A binder for the DUF1841 domain-containing protein from Paraburkholderia faces a mixed surface. Aromatic and aliphatic side chains on the target's helices lie among acidic and polar groups, so a small helical binder must cover the oily parts without leaving buried polar atoms short of partners.

Target sequence: MVTSTEAQLSDRREFYDRQKESQDKTCIMEKYTPGCAPAPGSWLELDEQERISLVETYHRVARIKLPNVTAHAAFHVIVENQIALNLEPVVRAMHRLRNQGLSRHDAIHAISSVVAEHLFDILKTDQNENPEASQASYYAAVERLTAAHWHKGEH

Starting minibinder: MKKEKIEEKLLKLIAVIESQAPDTIFKAAYEKFKKELSKLSPEEKEKIIKELKEIYEEFSKNQ

The two are predicted to dock like this:
């Protein structure tokens, strides 16, 4: 006879966590909110301009003032696309940041800051860097990202 | 006359290229992106760098 007690306790906790995650991931694609992950298939079927417009609309309806709402929305879309494509370093970062107490919106901003810094580095030093090293640098920066690190405002 | 800002077009292009590239195609999109950026004047590059710094600070100063 195999013990079933440990397996049953693990199943109950995993089942509970899975149900909460499923509710957080399900959202209606008529409008975008950063607090609710869009369904990956529905999100990826949209045109890129449609995705940017949805994110812009959220920020305008929420009365969030931004110097360039389109550029801000483009970074949201980059992060949401990476999550929808199941890019594992980004998916792990989202899960980690949420467990560390960030709202989903703040977690998107934290990951977006890494994207922005990465693009900045490409523009400043990219003449000598190969694409594999650049991608690995981005993944490594995303994997190091924590809520505490982001609150400091420096890496 | 309404003018589209060059930096907004480049940021949208960056987003499209990155969002459509699976890991193996990312390298081709990255190299194409670098070539398009190299066609810009140093003044245009500096303007885009300045915009990216402001965007980074925007995302890093979450209150």
């Amino acid at each position: 006879m195999v013990t079933s007690t440990e397996a049953q306790l693990s199943d109950r906790r995993e089942f509970y966590d899975r149900q909460k995650e499923s509710q957080d991931k399900t959202c209606i694609m008529e409008k975008y909110t950063p607090g609710c992950a869009p369904a990956p298939g529905s999100w990826l079927e949209l045109d890129e301009q449609e995705r940017i417009s949805l994110v812009e609309t959220y920020h305008r309806v929420a009365r969030i003032k931004l110097p360039n709402v389109t550029a801000h929305a483009a970074f949201h879309v980059i992060v949401e696309n990476q999550i929808a494509l199941n890019l594992e370093p980004v998916v792990r970062a989202m899960h980690r940041l949420r467990n560390q107490g960030l709202s989903r919106h703040d977690a998107i901003h934290a990951i977006s800051s890494v994207v922005a810094e990465h693009l900045f580095d490409i523009l400043k030093t990219d003449q000598n860097e190969n694409p594999e090293a650049s991608q690995a640098s981005y993944y490594a920066a995303v994997e190091r990202l924590t809520a505490a690190h982001w609150h400091k405002g420096e890496h | 006359m309404k003018k589209e800002k060059i930096e907004e077009k480049l940021l949208k292009l960056i987003a499209v290229i990155e969002s459509q590239a699976p890991d193996t195609i990312f390298k081709a999109a990255y190299e194409k992106f670098k070539k398009e950026l190299s066609k810009l004047s140093p003044e245009e590059k500096e303007k885009i760098i300045k915009e990216l710094k402001e965007i980074y600070e925007e995302f890093s100063k979450n209150q």

The structures and binding effects described here may be plausible, but all are computed, not measured. Each variant modifies the incumbent, the best design so far. Substituted positions belong to the binder, and the residues they touch belong to the target.

## Variant 1

F33 in helix 2 touches target I122. In helix 3, I49 meets F120 and L123, L52 meets F75, L119 and L123, and E58 hydrogen-bonds to H72. What does F33L/I49Y/L52F/E58R do?

Predicted binding is far weaker, and no reliable placement of the binder emerges. Rings at 49 and 52 may crowd the hydrophobic surface, though no single substitution can be blamed.

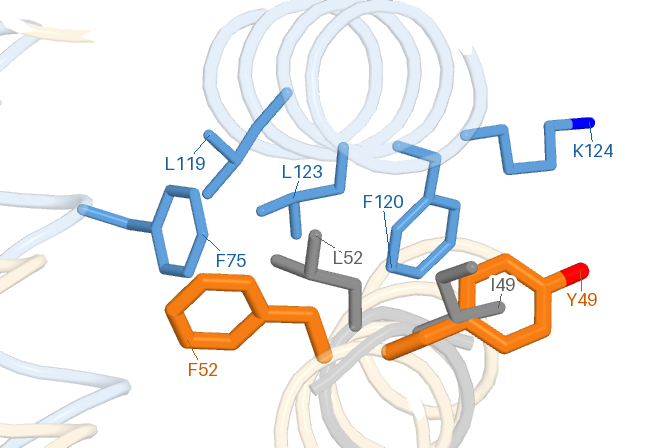
L52F and I49Y near target F75, L119, F120 and L123, with old side chains gray, new ones orange and target residues blue. These views use one predicted model apiece and draw its polar contacts as dashes; a bond that most other predictions lack is treated as absent in the text.

## Variant 2

E18 grazes target I78 and L119, loop residue D23 hydrogen-bonds to Y139, Y30 rests on I122, P131 and S134, and K53 touches F120. How does E18A/D23H/Y30W/K53L fare?

Computed binding is about level. A18 meets I78 and its backbone hydrogen-bonds to N81, while W30 keeps the tyrosine's partners. H23 loses the Y139 bond and L53 leaves F120, so gains and losses may cancel.

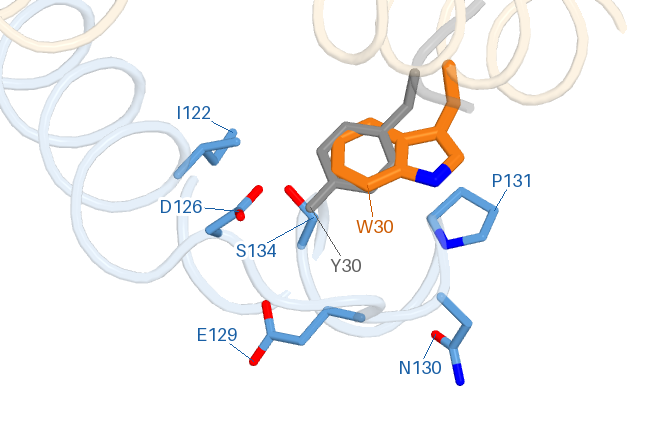
Y30W beside target I122, P131 and S134.

## Variant 3

In helix 2, E31 brushes target P131 and K34 has no lasting partner. F59, late in helix 3, sits among H72, F75, H109, S112 and S113. What follows from E31D/K34E/F59V?

The variant is a much poorer predicted binder, with no dependable bound arrangement. Removing the well-surrounded ring is the likeliest cause, since valine cannot fill the same space.

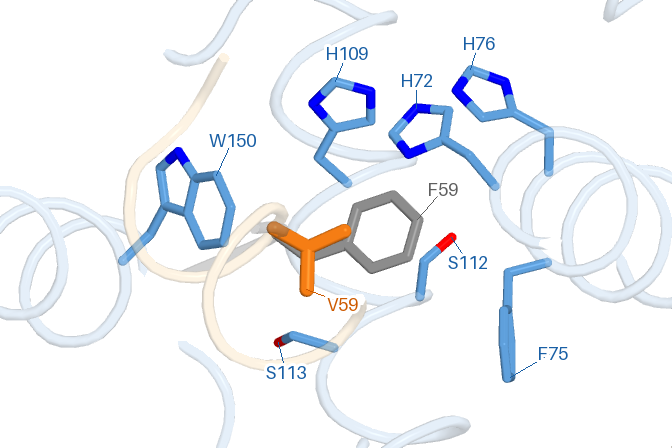
F59V among target H72, F75, H109 and W150.

## Variant 4

Y30 covers target I122, P131 and S134, L37 touches L123, and Y56 lies against S113 and E117. What is the effect of Y30R/L37M/Y56F?

Computed binding goes down, and the binder shifts. M37 and F56 retain their partners, but R30 loses P131. An aromatic face probably suits that proline better than a flexible, charged chain does.

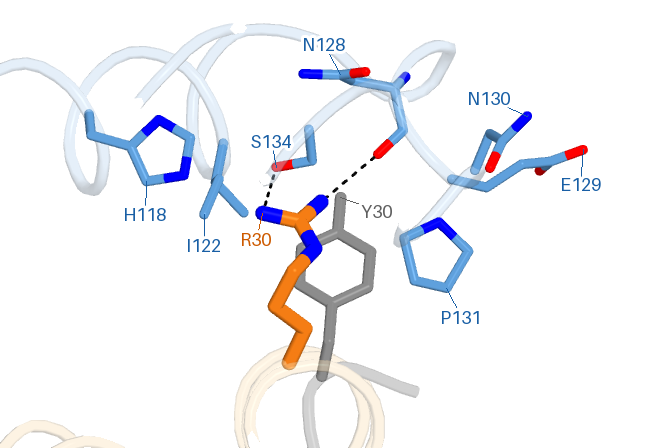
Y30R near target I122, P131 and S134.

## Variant 5

In helix 1, L11 skims target A71 and A74, while K12 leans on T70. Does L11I/K12Y matter?

Predicted binding hardly moves. Neither new side chain holds a steady contact, suggesting that the lysine's contact with T70 contributes little.

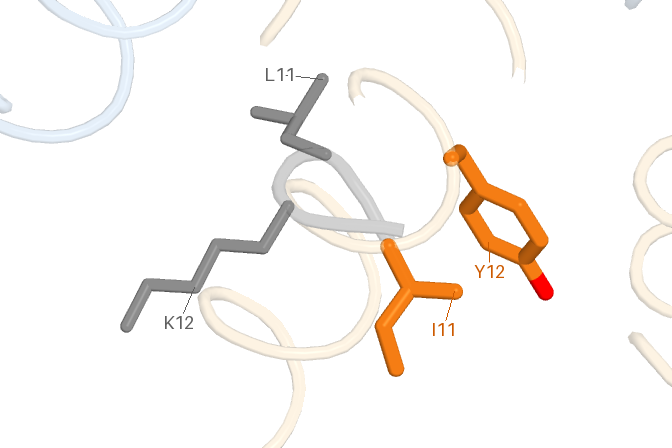
L11I and K12Y, with the old binder laid onto the new pose and no target residue close enough to draw.

## Variant 6

Y56 touches target S113 and E117, and one turn along, F59 occupies the site around H72, F75 and H109. What happens with Y56R/F59S?

The pair is predicted to destabilize the complex greatly, leaving its geometry uncertain. As in variant 3, a small residue replaces F59, which points to the missing ring without revealing what R56 does.

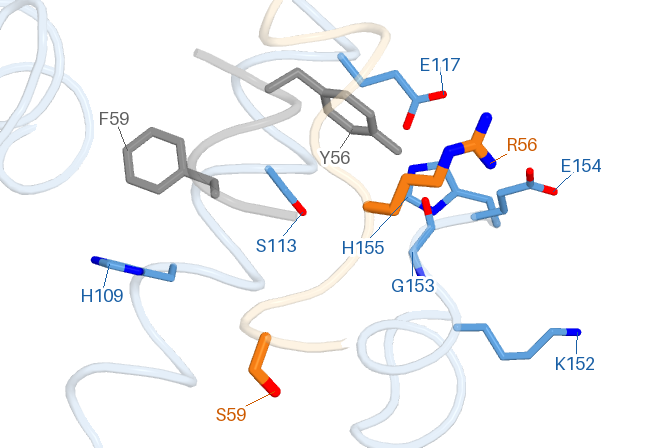
F59S and Y56R, laid onto the earlier design's pose, near target H109, S113 and E117.

## Variant 7

L11 only just reaches target A71 and A74, and D23 hydrogen-bonds to Y139. Where does L11I/D23N lead?

Computed binding is essentially unchanged, leaving the starting design as incumbent. I11 settles against A71, and N23 gives up the Y139 bond. Both effects may be small, or they may offset each other.

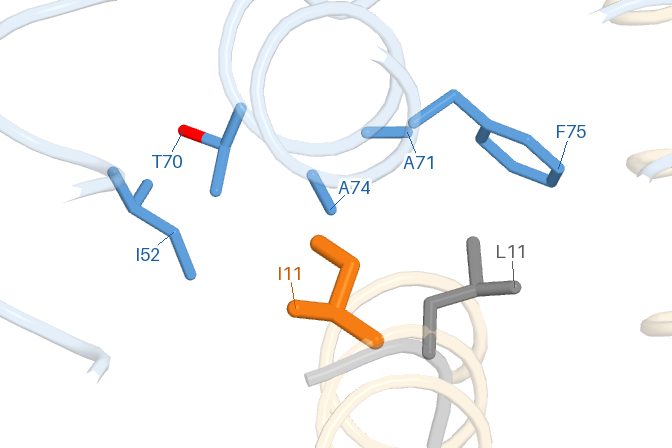
L11I beside target T70, A71 and A74.

## Variant 8

L37 in helix 2 contacts target L123, and Y56 in helix 3 contacts S113 and E117. How does L37I/Y56K compare?

Predicted binding is stronger, and this becomes the incumbent. K56 hydrogen-bonds to S113, touches A116 and forms a salt bridge with E117, while I37 reaches both I122 and L123. Pairing a positive charge with the glutamate plausibly helps, though the added packing may share the credit.

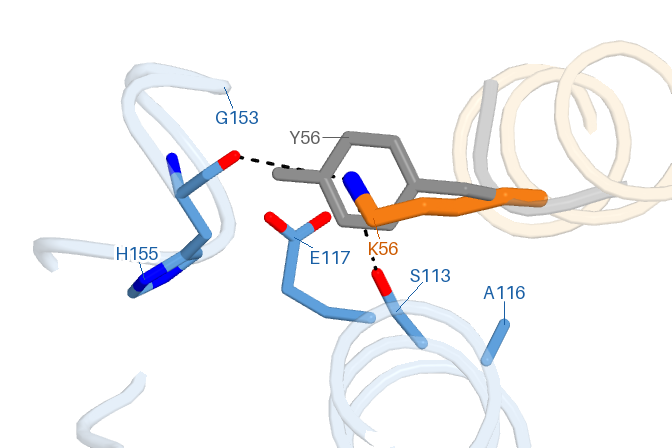
Y56K with target S113, A116 and E117.

## Variant 9

I25, early in helix 2, has no regular partner, while I55 in helix 3 touches target A71 and F75. What comes of I25F/I55M?

Predicted binding stays about the same, and the incumbent stands. F25 reaches Q82 and M55 adds H72, but binder E51 loses a hydrogen bond to N68. New contacts need not bring a net benefit.

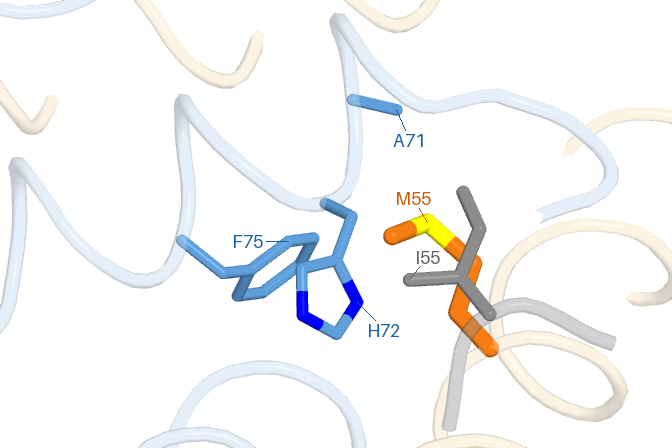
I55M against target A71, H72 and F75.

## Variant 10

I14 touches target F75, and L52 nestles among F75, A116, L119 and F120. K56 pairs with E117, and E58 rests on P67. What does I14M/L52W/K56S/E58V do?

Computed binding goes down sharply. M14 and W52 both leave F75, S56 loses the salt bridge and the S113 hydrogen bond, and V58 stays on P67. Tryptophan may be too bulky for its place, while serine lacks lysine's reach and charge.

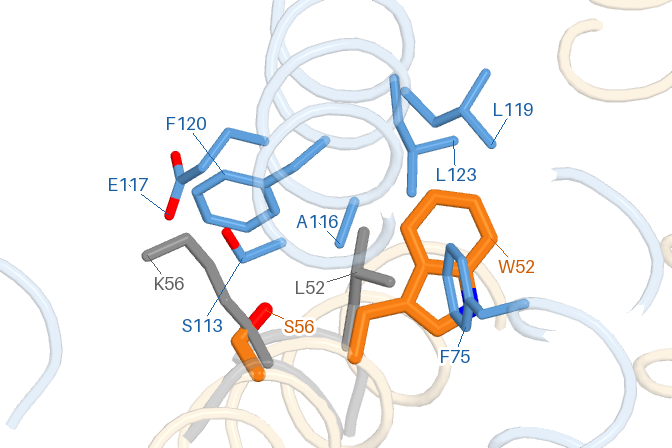
L52W and K56S near target F75, S113, E117 and F120.

## Variant 11

In helix 1, E18 lies on target V77 and I78, close to the like charge of target E48. I25 lacks a stable contact, and I49 touches F120 and L123. How does E18A/I25F/I49K fare?

It is a better predicted binder and the new incumbent. A18 keeps I78 and a backbone hydrogen bond to N81, K49 adds K124 to its neighbours, and F25 finds no lasting partner. Relief of charge repulsion is plausible, but E18A and I25F each appear in an earlier neutral variant, so K49 or the combination may matter.

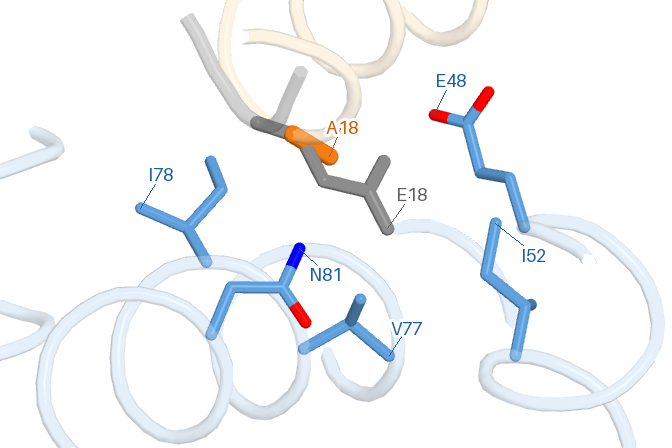
E18A beside target E48, V77, I78 and N81.

## Variant 12

I14 sits against target A71, A74 and F75, and its helix 1 neighbour A15 grazes target E48. What follows from I14L/A15K?

The pair is predicted to strengthen binding and is carried forward. L14 adds I78, while K15 lies along target E48 and I52 and hydrogen-bonds to target Q49. Leucine's shape may fit better, and lysine can reach a polar, acidic edge that alanine cannot.

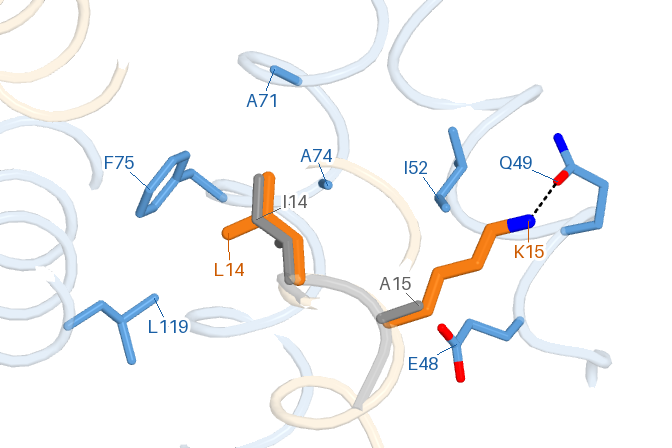
I14L and A15K with target E48, Q49, I52, A74 and F75.

## Variant 13

Neither V16 in helix 1 nor P42 in helix 3 consistently touches the target. Does V16F/P42E matter?

Predicted binding is far weaker. The new residues make no steady contact either, yet binder L14 loses A74 and I78, and binder Y30 loses P131. The contacts do not readily explain so large an effect, though a change in the binder's own fold is possible.

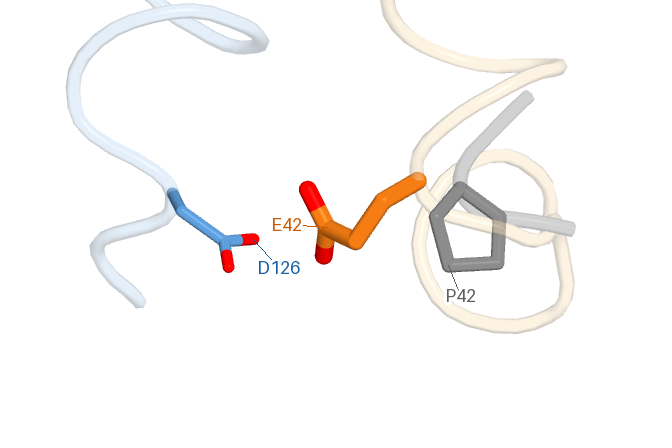
P42E with target D126.

## Variant 14

I17 touches target I78 and L119, F26 meets Q135, and F33 lies on L119 and I122. What happens with I17M/F26L/F33V?

Computed binding holds roughly steady, and the incumbent remains. M17 keeps both partners, L26 adds Y138 and Y139, and V33 largely withdraws. These positions seem to tolerate some exchange among hydrophobic side chains.

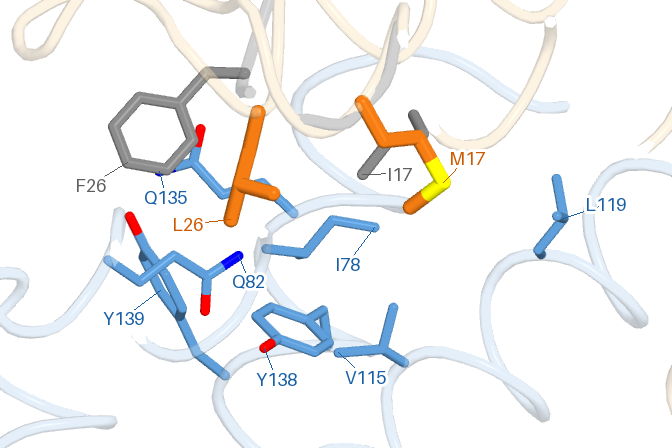
F26L and I17M near target I78, L119, Q135, Y138 and Y139.

## Variant 15

Loop residues A21 and P22 brush target L85, F33 contacts L119 and I122, and K47 has no regular partner. How does A21G/P22G/F33L/K47M compare?

The set is predicted to stabilize the complex, giving a new incumbent. The new residues touch the target lightly at most, but the backbone of binder D23 now hydrogen-bonds to Q135 and Y139. The glycines may let the loop bend into a suitable shape, although their effect is not isolated.

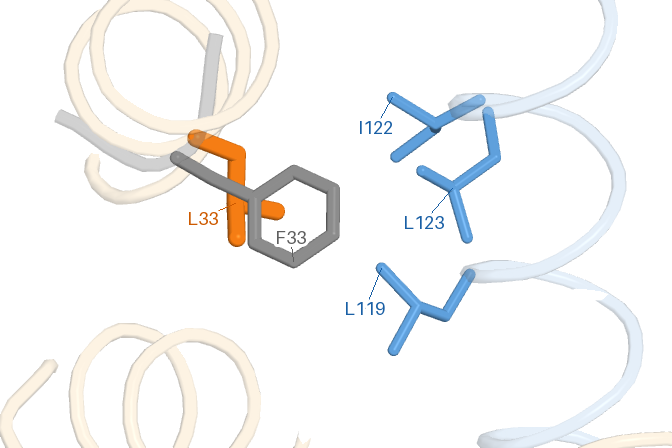
F33L beside target L119, I122 and L123.

## Variant 16

I17 spans target I78 and L119, while F59 is surrounded by H72, F75, H109, S112, S113 and W150. What does I17L/F59T do?

The result is a poorer predicted binder. L17 loses L119, and T59 keeps only H72 and H109. Its new hydrogen bond to H72 apparently cannot make up for the lost packing.

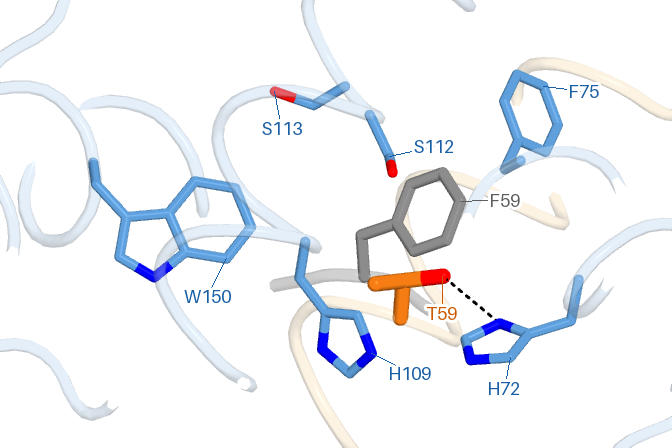
F59T among target H72, F75, H109 and W150.

## Variant 17

G21 and G22 skim target L85, and K49 lies along F120, L123 and K124. Where does G21A/G22A/K49L lead?

Computed binding goes down. L49 loses K124, and binder D23 loses its backbone bonds to Q135 and Y139. Those bonds come and go with the glycines, supporting a role for loop flexibility, though K49L may also contribute.

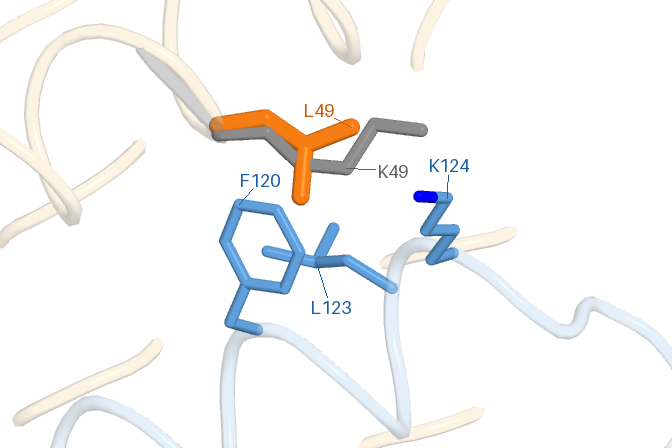
K49L against target F120, L123 and K124.

## Variant 18

L13 in helix 1 touches target L119, and F26 in helix 2 meets H118 and Y138. What is the effect of L13D/F26M?

The pair is predicted to weaken binding. M26 keeps both partners and adds Q135, but D13 scarcely reaches L119. A carboxylate in a hydrophobic setting is the likelier fault, since it is costly to strip of water.

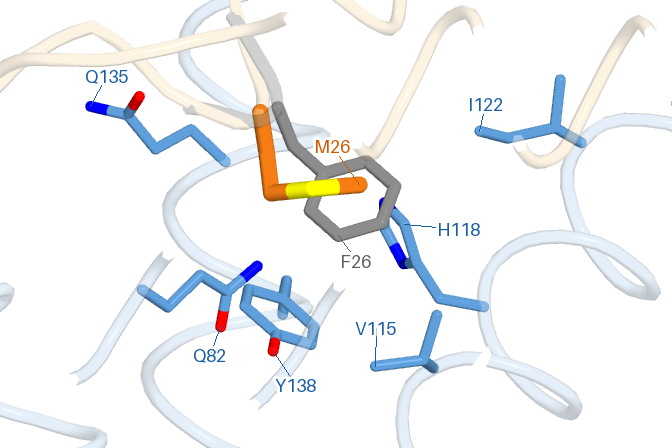
F26M near target H118, Q135 and Y138.

## What the target favors

The best design overall is variant 15, a far better predicted binder than the start. It combines the substitutions of variants 8, 11, 12 and 15.

Final sequence: MKKEKIEEKLLKLLKVIASQGGDTFFKAAYEKLKKEISKLSPEEKEMIKKELKEIKEEFSKNQ

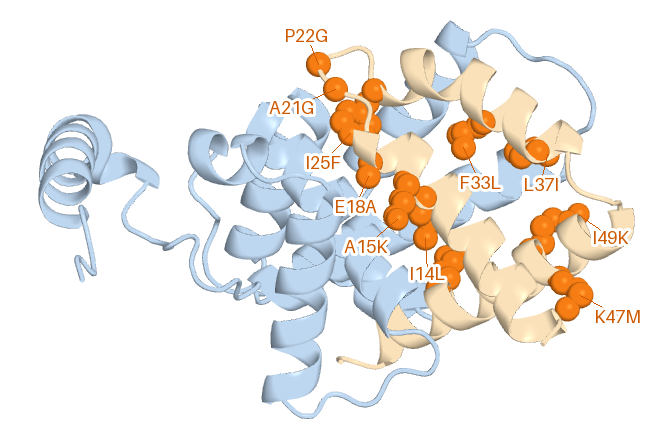
The whole final complex, with the target pale blue, the binder pale orange and side chains that differ from the start as orange spheres.

Because substitutions always come in groups, the role of each position is an inference. The predictions favor a hydrophobic centre, with binder L13, L14, I17, I37 and L52 covering target F75, I78, L119, F120 and L123. They favor aromatic rings at 59, in the site around target H72 and H109, and at 30, against target P131. At the edges they favor lysines: at 56 to pair with target E117, at 15 beside target E48, and at 49 along target F120 and L123. A small neutral residue at 18 and glycines at 21 and 22 complete the pattern.

The predictions argue against shrinking F59, enlarging L52, placing charge at 13 or 30, or stiffening the loop. They also counsel care at positions such as 16 and 42, where substitutions can weaken computed binding without any steady contact with the target.